How does a binder grip a surface where acidic side chains surround a small nonpolar patch? Carboxylates are costly to pull away from water unless they find new partners, while nonpolar groups favor being covered. This site on the protease inhibitor Inh, from Burkholderiaceae, presents both.

Target sequence: MKILKSIPLGCALIVFSHSVGAFSHSFNGEWDWRDAPISRTFSVDLKQHGRKLRGQYCAVAQNGNRVDCDDEENSNIEGDIDAAGQSATVSFSSFFGAKNGKAKIKMSDGRLIWHIIKNPTGGEFYAPSDAILDRH

Starting nanobody: EVQLVESGGGLVQPGGSLTLSCAASGFTVSNRIMAWYRQAPGKKRELVAFIAGRRRAIYMDSVKGRFTISRDNAKNSVYLQMNSLRAEDTAVYYCAAFRRSNNDLSWGQGTLVTVSS

Numbering runs sequentially along each chain, not by an antibody scheme. All structures and binding outcomes here are computed predictions, not measurements. Each candidate makes substitutions in the baseline, the best nanobody so far.

Q: Would I58K/N103R disrupt binding to the target?

A: No, predicted binding improves greatly. In CDR2, I58 rests against target T41, whereas K58 forms a salt bridge with target D32 and a hydrogen bond to S43. In CDR3, R103 gives up the contact N103 makes with target F96. The new charge pair is the likelier benefit, though neither substitution is tested alone. Both enter the baseline.

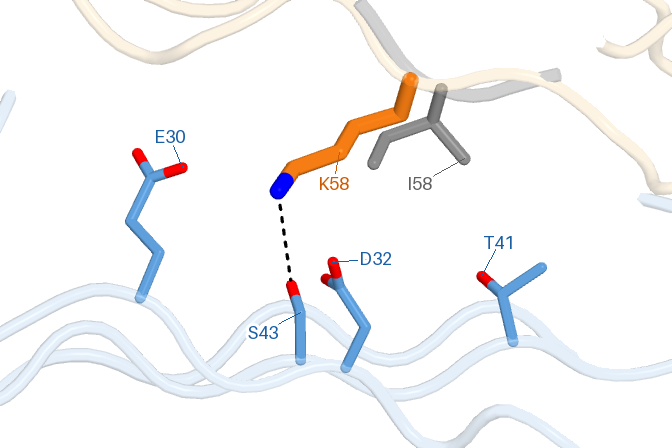
I58K near target D32, T41 and S43, with the old side chain gray, the new orange and target residues blue. These views use one predicted model apiece and draw its polar contacts as dashes; a bond that most other predictions lack is treated as absent in the text.

Q: Is binding diminished in the R55E/N102F candidate?

A: Yes, it is predicted to fall sharply. In the baseline, CDR2's R55 hydrogen-bonds to target Q56 and the D70 backbone, and CDR3's N102 to the target's V67 backbone. The candidate cannot be placed reliably, so its contacts are unknown. Repulsion of glutamate by this acidic surface is plausible.

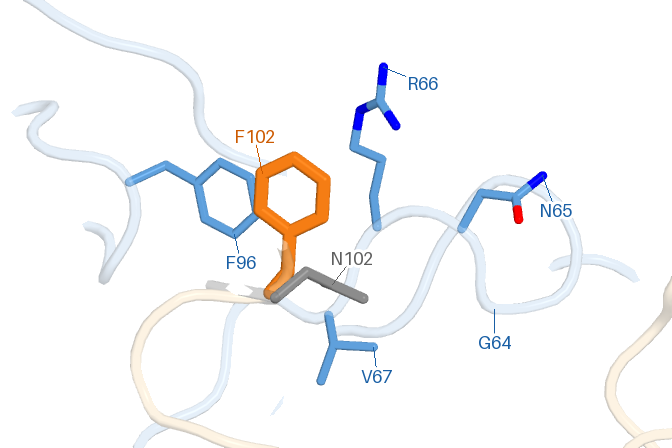
N102F beside target N65, R66, V67 and F96.

Q: Would dropping R55E/R99Y mean missing a better binder?

A: No, expected binding declines steeply. E55 loses arginine's hydrogen bonds, CDR3's Y99 loses a salt bridge to target D71, and the nanobody shifts. Neither newcomer finds a lasting partner. Removing two positive charges while adding a negative one probably suits this site poorly.

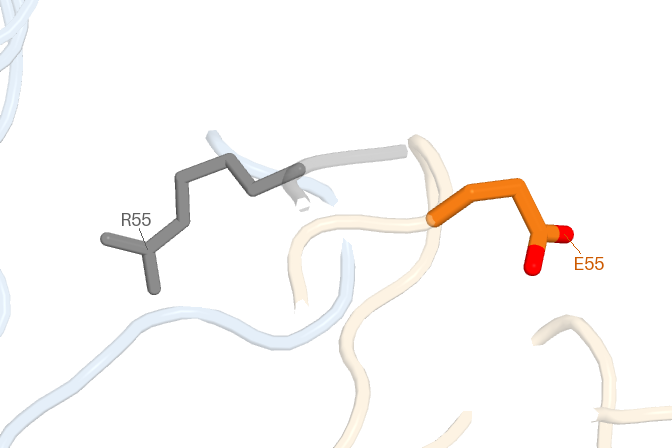
R55E, with the old binder overlaid on the new pose.

Q: How does R55G/N102L stack up against the baseline?

A: Far behind in predicted binding. Glycine keeps none of R55's contacts, while L102 trades a hydrogen bond and packing at target V67 for packing against F96. No acid is introduced here, suggesting that losing the arginine may itself be costly, although L102 could share the blame.

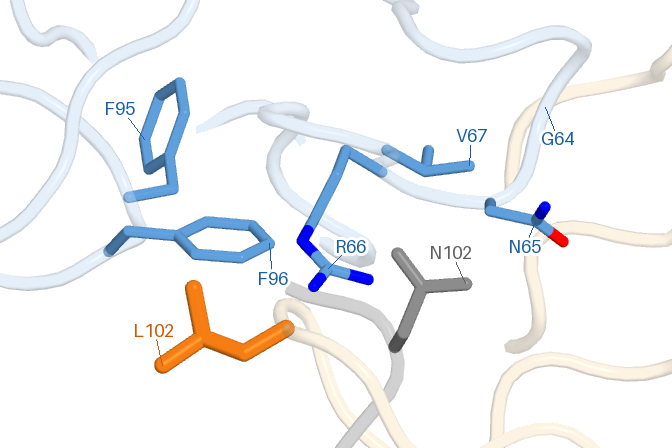
N102L near target V67, F95 and F96.

Q: Would A52R/L105F disrupt binding?

A: No, modelled binding is greatly enhanced. CDR2's small A52 only grazes target D70 and D71. R52 lies against target C58 and C69 and hydrogen-bonds to Q56 and the D70 backbone, a good use of arginine's hydrocarbon stem and polar tip. Nearby, binder R55 gains salt bridges to target D45 and E73. CDR3 position 105 makes no persistent contact before or after, so R52 is the likelier contributor, though unproven. Both substitutions join the baseline.

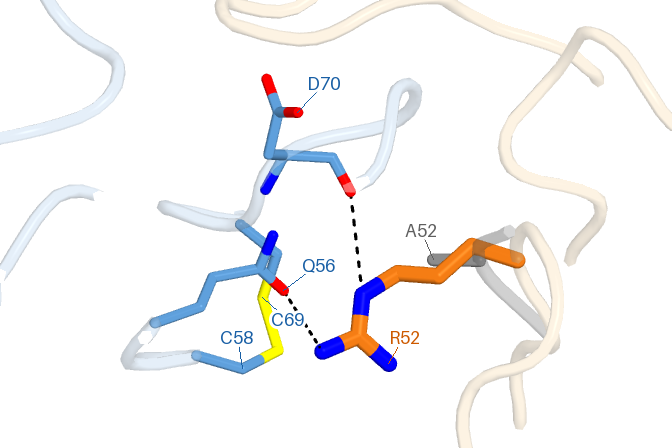
A52R among target Q56, C58, C69 and D70.

Q: Is binding diminished with R52P/S101T?

A: Yes, severely, by prediction. Proline lacks arginine's reach and hydrogen-bond donors, and merely brushes target D70 and D71. In CDR3, S101 hydrogen-bonds to the target's F95 backbone and packs against F96, whereas T101 hardly reaches the surface. Both losses may contribute.

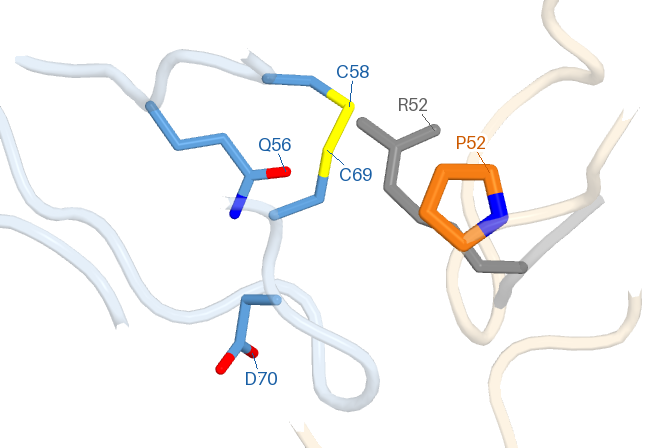
R52P with target Q56, C58, C69 and D70.

Q: Would leaving out S101V/N102S mean missing a better binder?

A: No, computed binding declines. Valine has no hydroxyl to offer the target's F95 backbone, and the shorter S102 loses N102's current hydrogen bond to the target's N65 backbone. Both positions also let go of target F96, which probably loosens this stretch of CDR3.

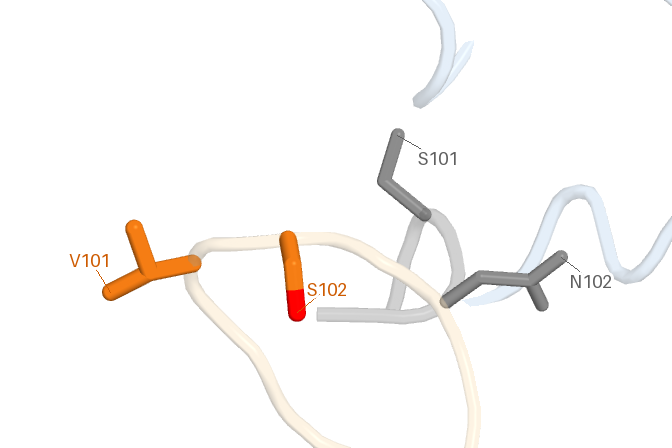
S101V/N102S, with the old binder overlaid on the new pose.

Q: How does R56H/S101W compare with the baseline?

A: Roughly level in predicted binding, so the baseline stays. In CDR2, H56 replaces arginine's salt bridge to target E30 with hydrogen bonds and still packs against target E30 and H136. W101 loses serine's contacts, while binder R100 gains a salt bridge to target D71. Gains may offset losses, so S101's contacts do not look indispensable.

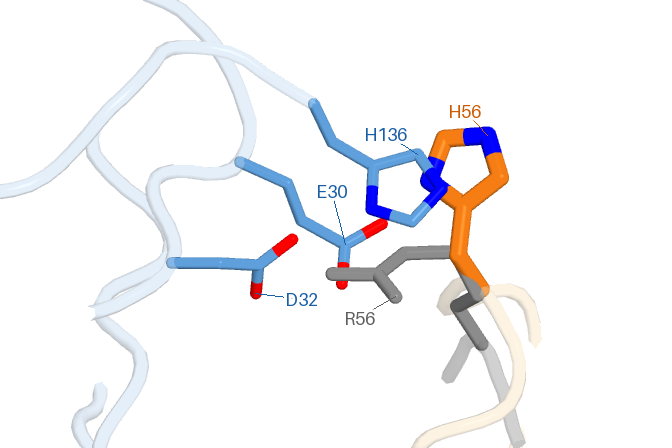
R56H beside target E30, D32 and H136.

Q: Would R56D/R99N disrupt binding?

A: Yes, the predicted loss is large. D56 still touches target H136 but puts a negative charge beside target E30, where arginine forms a salt bridge. N99 forfeits salt bridges to target D71 and E72. Repulsion combined with lost attraction is a reasonable explanation.

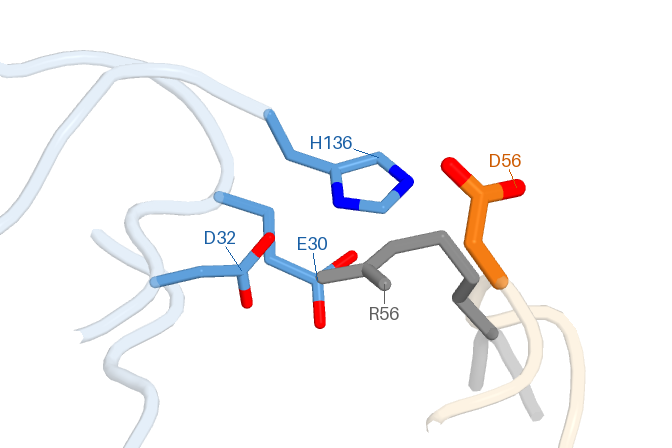
R56D beside target E30, D32 and H136.

Q: Is binding diminished in the I33L/S101E candidate?

A: Yes, it is expected to weaken. In CDR1, I33 packs against target D71, whereas L33 hydrogen-bonds to it through the binder's backbone. E101 loses serine's hold on target F95 and F96. Poorer packing and added negative charge could each matter.

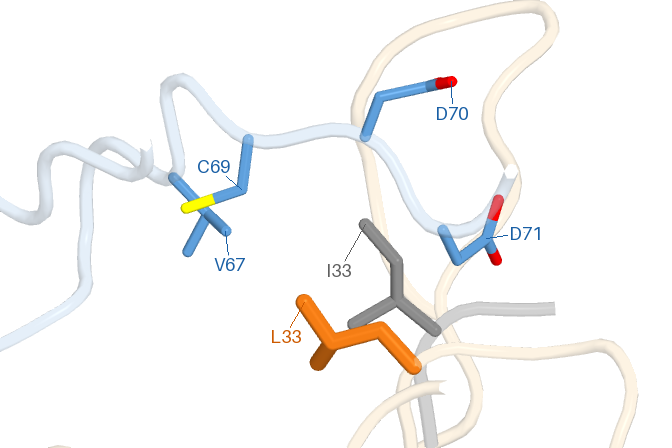
I33L near target V67, C69, D70 and D71.

Q: Would discarding K58L/S101L mean missing a better binder?

A: No, modelled binding drops. L58 leans on target C58 but cannot reproduce lysine's bonds to target D32 and S43. L101 still meets target F96 but loses the hydrogen bond to F95. Nonpolar contact apparently fails to repay the lost polar interactions.

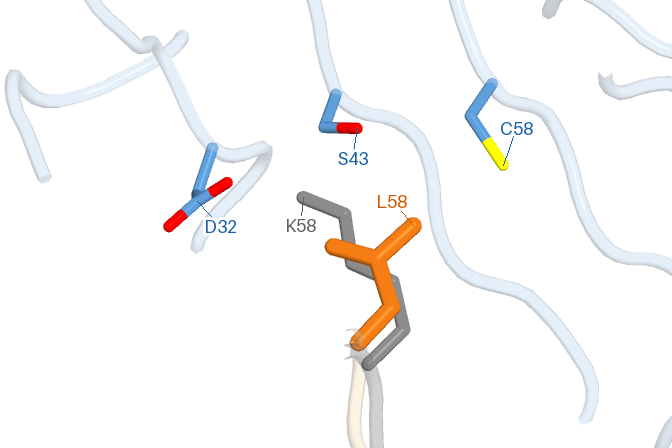
K58L with target D32, S43 and C58.

Q: Where does R55S/S101E stand against the baseline?

A: Far behind in computed binding. S55 manages a hydrogen bond to target D45, in place of arginine's salt bridges to D45 and E73 and its contact with Q56. E101 has no stable partner, and the pose moves. A short, neutral side chain seems a poor stand-in at 55, although E101 may add to the damage.

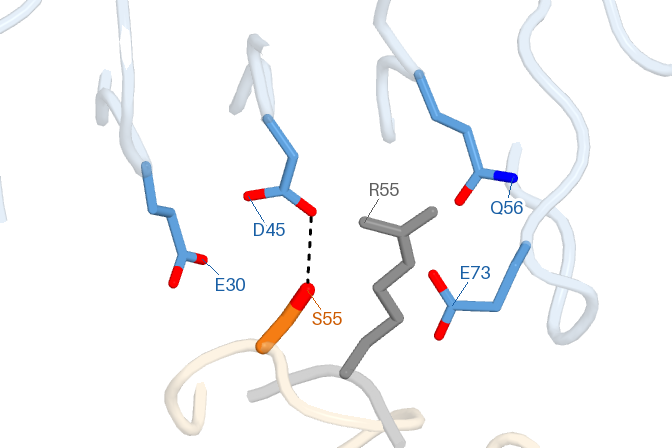
R55S among target E30, D45, Q56 and E73.

Q: Would R55G/S101E disrupt binding?

A: Yes, predicted binding suffers greatly. Glycine offers nothing to target D45, Q56 or E73, E101 again disengages, and the nanobody shifts. S101E accompanies a smaller decline when paired with I33L, which hints that losing R55 accounts for the extra cost.

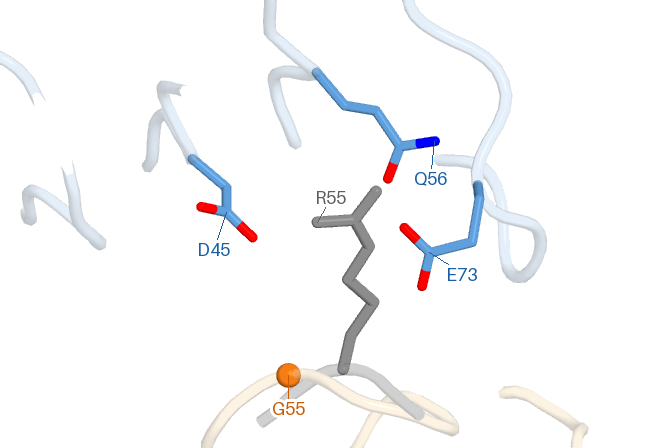
R55G near target D45, Q56 and E73.

Q: Is binding diminished with R54S/N102S?

A: Yes, it is computed to be weaker. CDR2's R54 hydrogen-bonds to target E73 through its own backbone, and S54 also bonds to E73. Position 102 exchanges target N65 and F96 for a hydrogen bond and packing at V67. These trades do not clearly explain the decline, though the lost positive charge may matter.

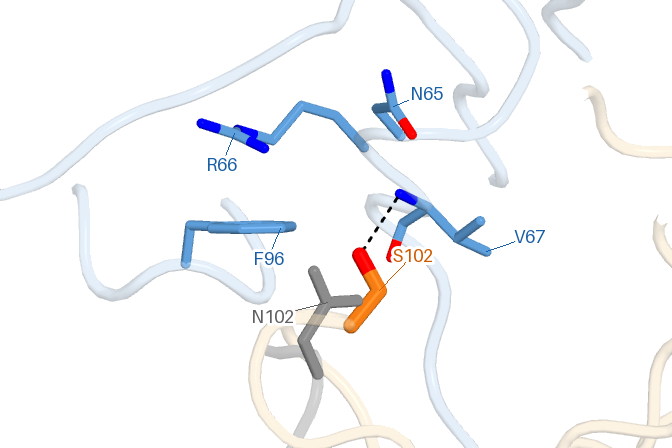
N102S beside target N65, R66, V67 and F96.

Q: How does R55G/F98L stack up against the baseline?

A: Far behind in expected binding. R55's salt bridges and hydrogen bond vanish again. In CDR3, the F98 ring rests on target V67, which the smaller leucine only skims. The candidate probably pays for weakening both polar and nonpolar contacts.

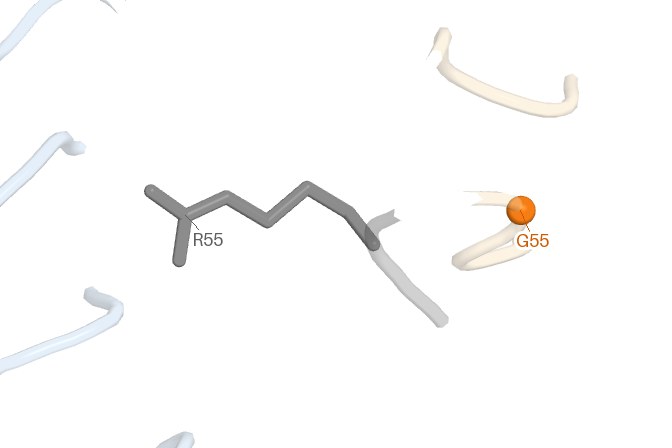
R55G, with the old binder overlaid on the new pose.

The best design overall, predicted to bind far better than the start, carries A52R/I58K/N103R/L105F: EVQLVESGGGLVQPGGSLTLSCAASGFTVSNRIMAWYRQAPGKKRELVAFIRGRRRAKYMDSVKGRFTISRDNAKNSVYLQMNSLRAEDTAVYYCAAFRRSNRDFSWGQGTLVTVSS

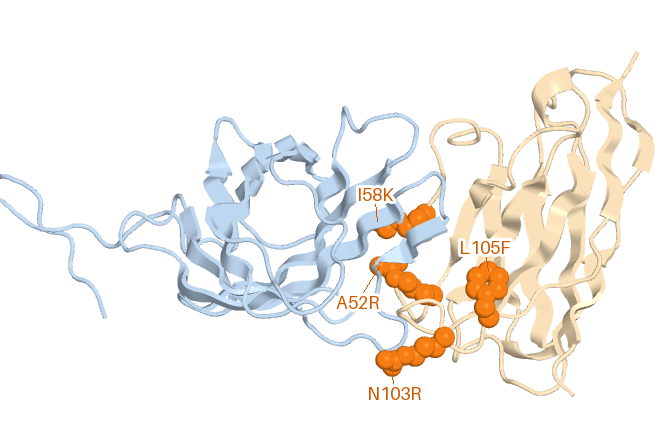
The final complex, with the target pale blue, the binder pale orange and side chains that differ from the start as orange spheres.

The predictions favor long, positively charged side chains, especially in CDR2. Binder R55 spans target D45 and E73, K58 pairs with target D32, and R52 combines hydrogen bonding with packing on target C58 and C69. Every candidate lacking R55 fares far worse, although each carries a second substitution. Binder position 56 appears to need a partner for target E30, either arginine or possibly histidine. In CDR3, R99 and R100 meet the target's acidic D70–E72 loop.

The favored design also covers the nonpolar patch, with binder L47, F50 and M60 on target V60, and binder F50 and F98 on target V67. Its small polar S101 and N102 hydrogen-bond to the target backbone while touching F96, though 101 shows some tolerance. R103 and F105 are carried along without evidence of a benefit of their own. The predictions argue against adding acids, shortening the basic side chains that reach the target, or trading their polar bonds for nonpolar contact alone.